The target is the PRD domain protein from Anaerotruncus colihominis.

Target sequence: MTTLDRVKNVEEKMELTPELSASVEKHVPALLEDLEREGVAFDENSGIGFISHAINLVKRLESGEKVNDLGEDVLSQLEKDALNASRKVLEPIEKAYGITLDHSELALVTIHVQAAMMKMKKA

Starting nanobody, numbered sequentially along the chain: QVQLQESGGGLVQAGGSLTLSCAVSGLTDSLNAMGWFRQAPGKEREFVAAIILIIDKTYYTDSVKGRFTISRDNAKNTVFLQMNSLKPEDTAVYYCAALRWGGGFNIFDEKEYDYWGQGTQVTVSS

This is the structural model for those sequences.
Amino acid sequence: MTTLDRVKNVEEKMELTPELSASVEKHVPALLEDLEREGVAFDENSGIGFISHAINLVKRLESGEKVNDLGEDVLSQLEKDALNASRKVLEPIEKAYGITLDHSELALVTIHVQAAMMKMKKA
Amino acid sequence: QVQLQESGGGLVQAGGSLTLSCAVSGLTDSLNAMGWFRQAPGKEREFVAAIILIIDKTYYTDSVKGRFTISRDNAKNTVFLQMNSLKPEDTAVYYCAALRWGGGFNIFDEKEYDYWGQGTQVTVSS
Repeated sequence: MTTLDRVKNVEEKMELTPELSASVEKHVPALLEDLEREGVAFDENSGIGFISHAINLVKRLESGEKVNDLGEDVLSQLEKDALNASRKVLEPIEKAYGITLDHSELALVTIHVQAAMMKMKKA
Repeated sequence: QVQLQESGGGLVQAGGSLTLSCAVSGLTDSLNAMGWFRQAPGKEREFVAAIILIIDKTYYTDSVKGRFTISRDNAKNTVFLQMNSLKPEDTAVYYCAALRWGGGFNIFDEKEYDYWGQGTQVTVSS
């Protein structure tokens, strides 16, 4: 199953316009592939969770909506390797939209990445 | 599938304390966050407290900061809401809610939570 196929499977459970689906399919498979290059693998369930989150991130970037503020201190509670991987893989989408994601968006991505990394260690 | 069951509600005088418990069963490894919400008569359901399970980071609505504490046991099967210095304004049905990995992740938004308990009544008399 390709990375794009995984993204499409999650899209089928969501109500996306054709325009949003195109943006999602441009950005979200790339995020997964970049994370894999950083050594971060998602299992089936955690992958669904991350892809769902990433689709919603693209939706927010398209609409201008923001997540609620988690506080800047949340970043200090995250593992540095997870945070570094997240910053790196988010750069292309930040560049594409001409923005820098705030600490809350970065933290939410990082929480998913950190959880995946922890599951890999427990295997 | 996750099931949530609240307990610990009741009648208490202003200034008193209650501890709410939320028993969590089923596929609990699928959960990312737990929250408490409340609904007073004639009002919308509102966020009270949440905990992000992987990092134990807690969040509270302003009106309960310093008085309420969300916590969980080491087995991760029970989430608690310790309510101190209770006020009549805290009177509400309190709901436990769980957010799984497959959903969105706005812990303050009730629409993001996948699983809900039936609620437990807390009544604070003046």

All structures and changes in binding described here are computed predictions, not measurements.

Round 1 tries F105Y/F108Y in CDR3, and predicted affinity decreases. In the starting design, Phe105 rests against target Leu108 and Phe108 against target Asn68. Each mutation only adds a hydroxyl, which can be costly to bury, but the variant cannot be placed reliably, so the cause is unclear. The starting design remains the template.

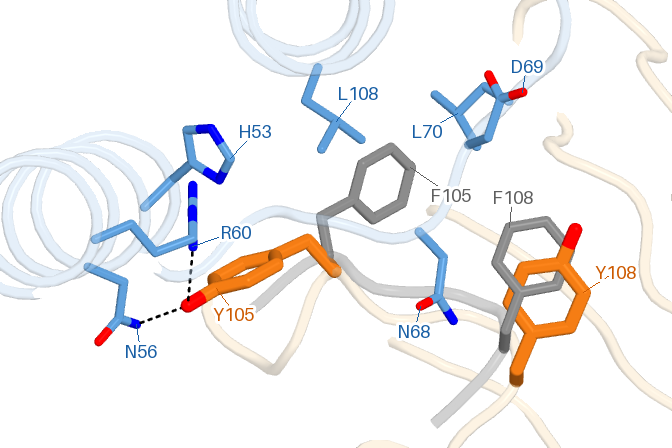
F105Y/F108Y near target Asn68 and Leu108, with old side chains gray, new ones orange and target residues blue. Each close-up shows one of several predicted models, with close polar atoms joined by dashes; a bond that most other predictions lack is treated as absent in the text.

Round 2 makes N32M in CDR1, which is predicted to improve binding greatly. Asn32 only grazes target Ile111, whereas methionine packs against it, and a flexible nonpolar chain probably suits this hydrophobic helix surface better than an amide. Binder Ile54 also reaches Ile111, and the Gly102 backbone gains a hydrogen bond to target His112, although contacts with target Met118 and Leu108 are lost. Met32 joins the template.

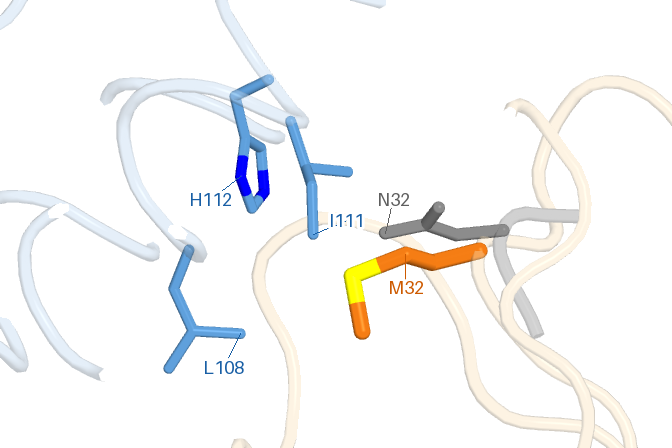
N32M beside target Leu108, Ile111 and His112.

Round 3 tests I55N in CDR2, and the variant ranks far worse. Ile55 lies against target Gln77 and Leu78. The asparagine variant has no dependable pose, but a small polar group is plausibly a poor partner for the leucine. Ile55 stays.

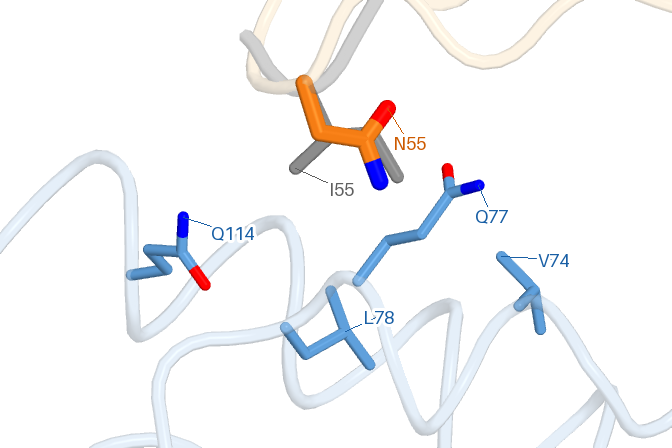
I55N laid onto the earlier design's pose, near target Val74, Gln77 and Leu78.

Round 4 combines I55V/G103L, and predicted affinity decreases sharply. Valine still touches target Gln77 and Leu78, while Leu103 finds no lasting partner. CDR3 loses its hydrogen bond to target His112 and contacts with Asn68 and Leu70. A bulky replacement for glycine may distort the loop, though the shorter valine could also contribute. Neither is kept.

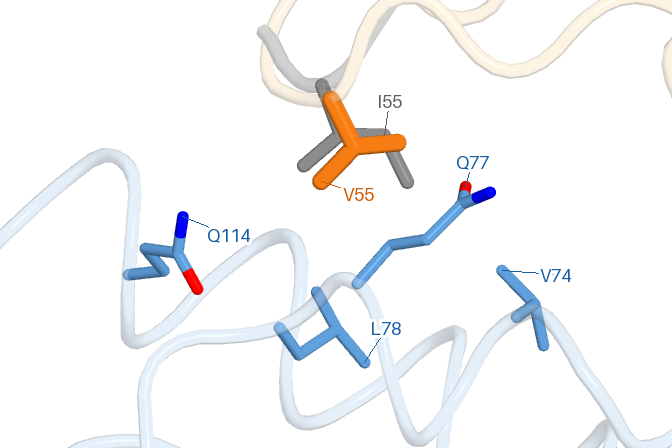
I55V with target Val74, Gln77, Leu78 and Gln114.

With F105I/I107L in round 5, predicted affinity increases. Ile105 keeps the phenylalanine's contacts with target Arg60 and Val67 and adds Leu108, while Leu107 sits against target Leu70 as isoleucine did. Both CDR3 positions remain hydrophobic, so the gain may come from a better fit in shape. Both enter the template.

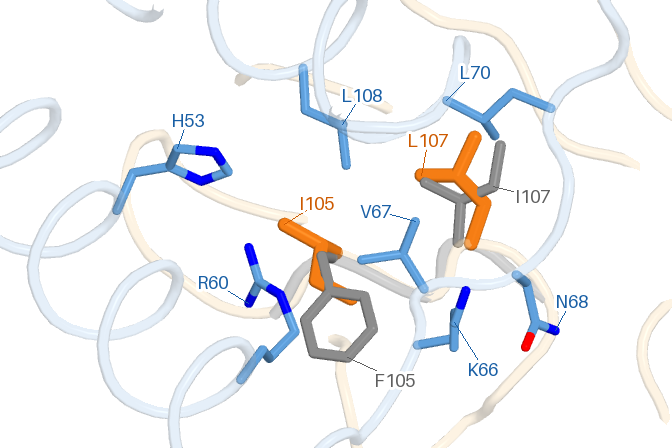
F105I/I107L among target Arg60, Val67, Leu70 and Leu108.

Round 6 introduces I54M/I55M, which is predicted to impair binding. Met54 adds target Met118 to its neighbours, and Met55 adds Val74 and Ile111. However, the backbone hydrogen bond from position 55 to target Gln77 disappears, and binder Lys57 loses contact with Val74 and Gln77. The longer chains may disturb CDR2 more than their reach repays, and both isoleucines stay.

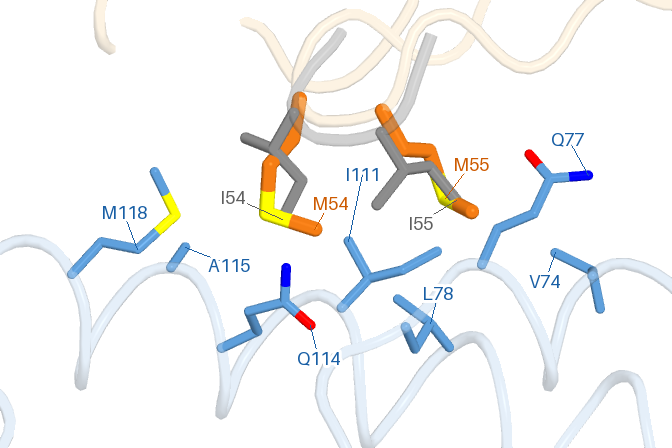
I54M/I55M near target Gln77, Leu78, Ile111 and Met118.

K57Y/G102S, in round 7, ranks worse. Lys57 forms a salt bridge with target Asp73, which tyrosine touches but cannot pair with by charge. Ser102 merely brushes target Gly49 and Ser52, without the glycine's backbone hydrogen bonds to Ser52 and His112. Either loss could explain the result, and the template is unchanged.

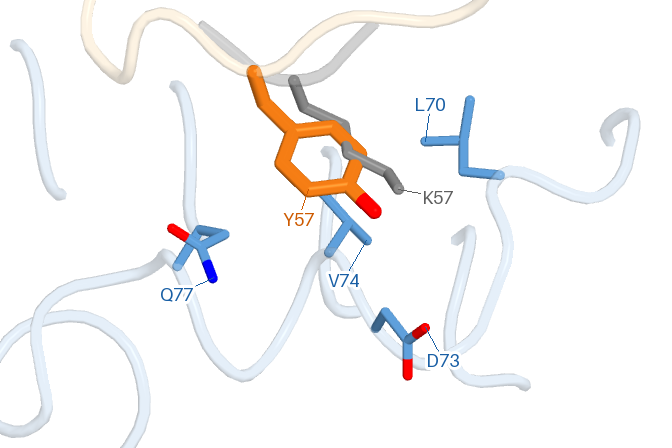
K57Y with target Leu70, Asp73, Val74 and Gln77.

Round 8 tries I52S/I55E, and predicted affinity decreases steeply. The template's Ile52 covers target Ile111, and Ile55 covers Leu78. No trustworthy pose emerges for the variant, but a small hydroxyl and a charge are likely poor substitutes against these nonpolar residues. The pair is dropped.

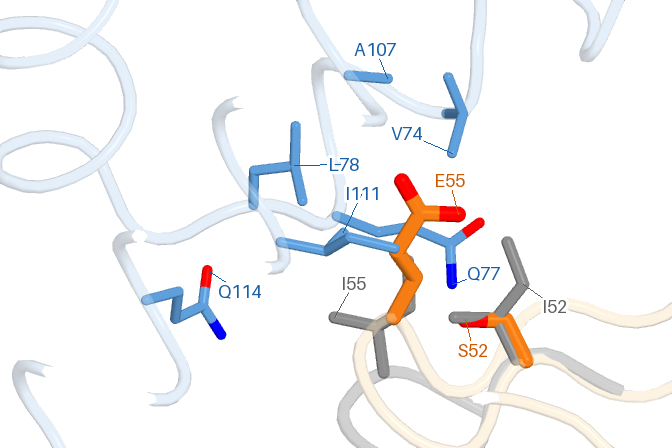
I52S/I55E laid onto the earlier design's pose, near target Gln77, Leu78 and Ile111.

In round 9, D56I/K57W is predicted to impair binding severely. Asp56 only skims target Gln77, and isoleucine finds no stable contact. Trp57 meets target Val74 and Ile111 but gives up the Asp73 salt bridge, while binder Ile54 trades target Ile111 for Met118. As in round 7, a ring appears not to make up for the charge, though both rounds include another mutation. Neither is adopted.

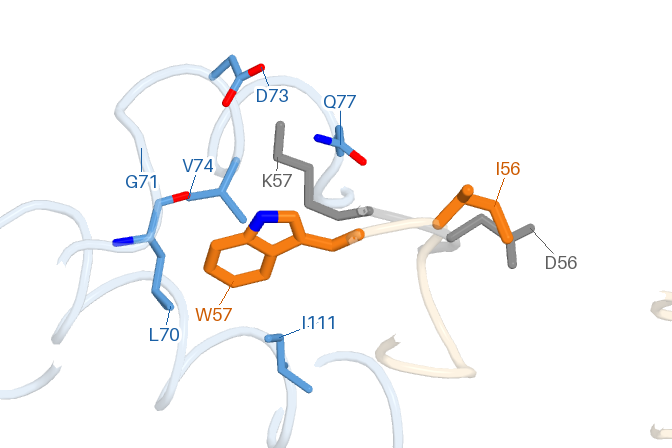
D56I/K57W near target Asp73, Val74, Gln77 and Ile111.

Round 10 makes the reversion I105F, and predicted affinity is essentially unchanged. Phenylalanine holds target Arg60 and Val67 while losing Leu108. Since this costs little, I107L probably supplies much of the gain in round 5. The template keeps Ile105.

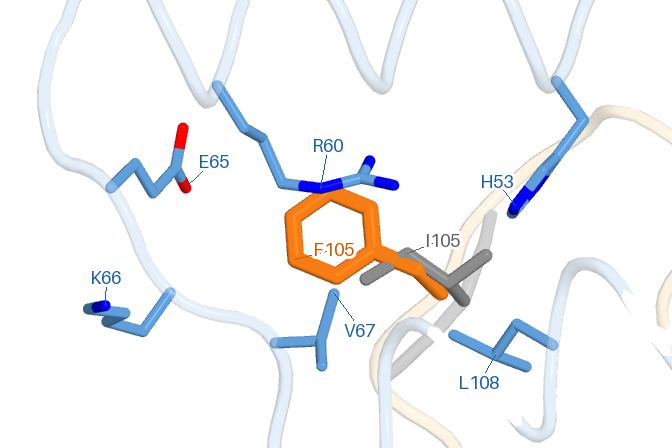
I105F beside target Arg60, Val67 and Leu108.

G103S, in round 11, ranks about the same. Neither residue has a persistent target contact, and the hydrogen bond between binder Gly102 and target Ser52 is lost without evident cost. Position 103 seems to tolerate a small side chain, but Gly103 stays.

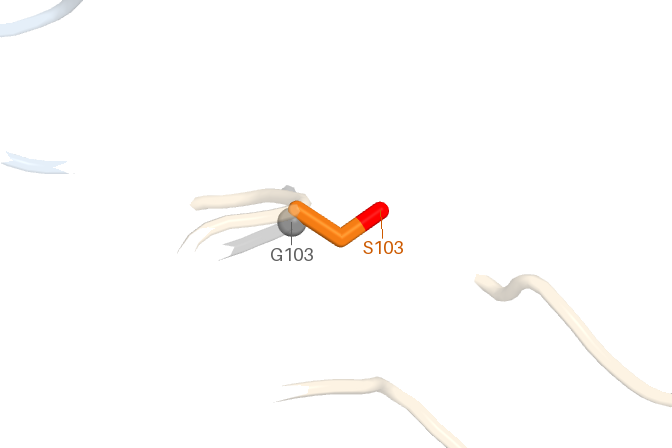
G103S, with no target residue close enough to be drawn.

Round 12 pairs M32N/W101Q, and the design ranks much worse. Asn32 gives up methionine's packing against target Ile111. Trp101 spreads across target Ile111, His112 and Ala115, whereas glutamine makes only glancing contacts. Losing that broad ring probably hurts, but undoing round 2 could itself explain a large drop. Both template residues are retained.

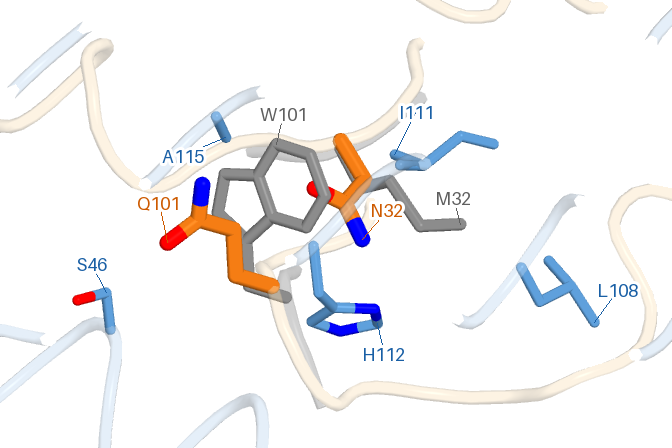
M32N/W101Q near target Ile111, His112 and Ala115.

Round 13 tests N106D in CDR3, with no appreciable change in predicted affinity. The two residues are similar in shape, and each touches and hydrogen-bonds to target Asn68. The added charge appears to offer nothing, and Asn106 remains.

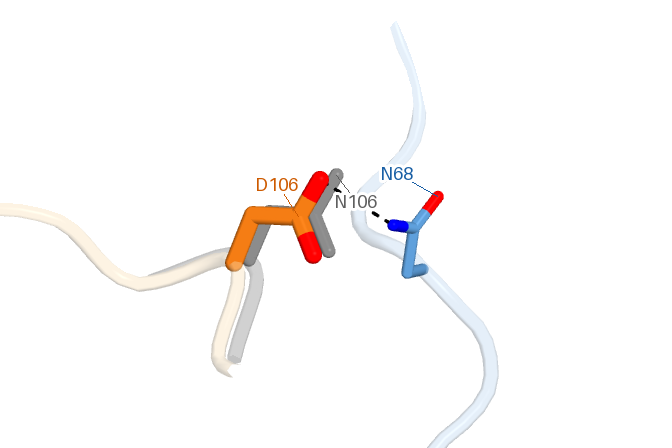
N106D next to target Asn68.

For L107Q in round 14, predicted affinity decreases greatly. Glutamine gains a hydrogen bond to target Asn68 but abandons Leu70, and binder Ile105 loses target Val67. The new bond apparently cannot replace hydrophobic contact with this target loop, so Leu107 stays.

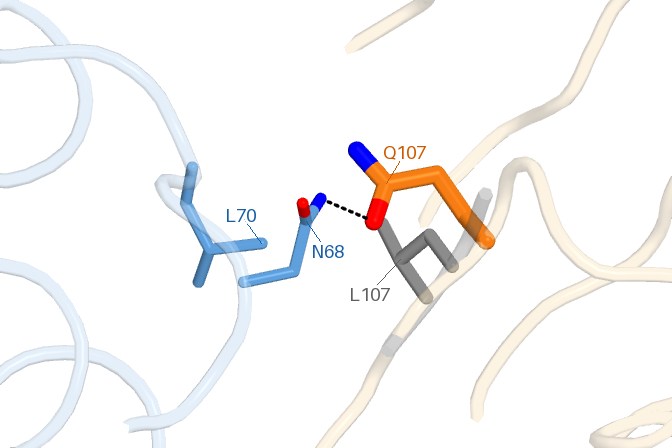
L107Q with target Asn68 and Leu70.

Round 15 brings D56N/L99I, in CDR2 and CDR3, and is predicted to improve binding. Neither new residue makes a sustained target contact, and binder Gly102 loses its bond to target Ser52, so the contacts do not explain the gain. Removing a negative charge or subtly reshaping a loop might help. Both are carried into the template.

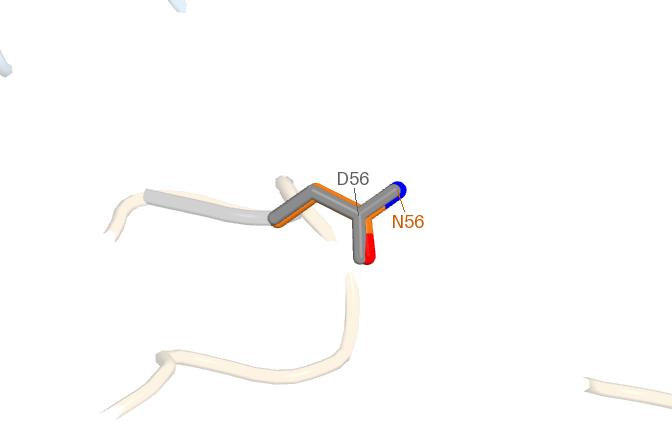
D56N, with no target residue near enough to be drawn.

Round 16 tries I105L, which ranks far worse. Leucine keeps target Leu108 but misses Arg60 and Val67, which isoleucine and phenylalanine both reach in round 10. Binder Met32 also loses target Ile111, and Lys57 loses Val74, suggesting that the altered branching shifts the wider interface. Ile105 is retained.

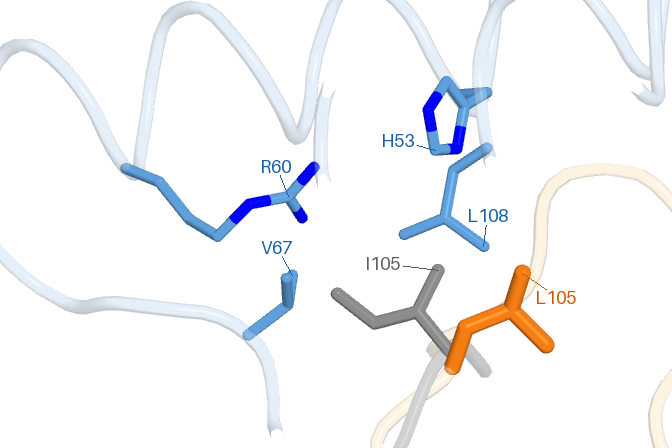
I105L near target Arg60, Val67 and Leu108.

The best design is the round 15 template, carrying N32M/D56N/L99I/F105I/I107L. It ranks far better than the start, and its interface is predicted with confidence.

Final sequence: QVQLQESGGGLVQAGGSLTLSCAVSGLTDSLMAMGWFRQAPGKEREFVAAIILIINKTYYTDSVKGRFTISRDNAKNTVFLQMNSLKPEDTAVYYCAAIRWGGGINLFDEKEYDYWGQGTQVTVSS

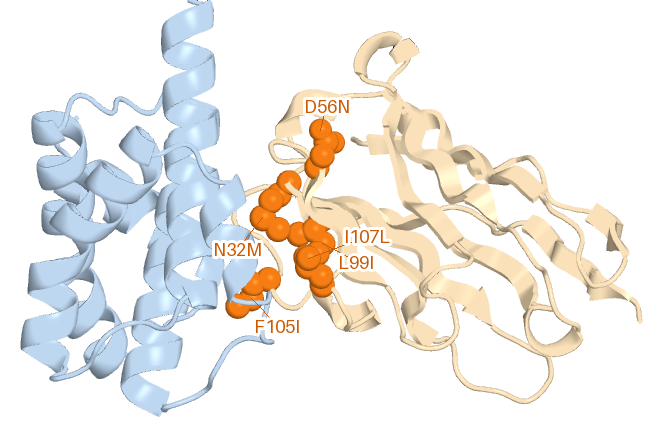
The final complex, with the target pale blue, the binder pale orange and side chains that differ from the start as orange spheres.

For this target, the predictions favor hydrophobic cover around its Ile111, supplied by binder Met32, Ile52, Ile54 and Trp101, with the clearest evidence for Met32. They also favor Ile55 against target Gln77 and Leu78, Leu107 against target Leu70, and isoleucine or phenylalanine at 105 reaching target Arg60 and Val67.

The favored designs keep Lys57 paired with target Asp73, the Gly102 backbone bonded to target His112, and Tyr59 bonded to the backbone of target Leu70, although Tyr59 is never varied. Binder position 106 accepts asparagine or aspartate opposite target Asn68, and 103 accepts glycine or serine.

The predictions argue against polar residues at binder positions 32, 55 and 107, and against leucine at 105. Less certainly, because they appear only in pairs, they disfavor aromatics at 57, methionines at 54 and 55, tyrosines at 105 and 108, and bulk at 103. Extra contacts do not appear to help when they displace the established ones.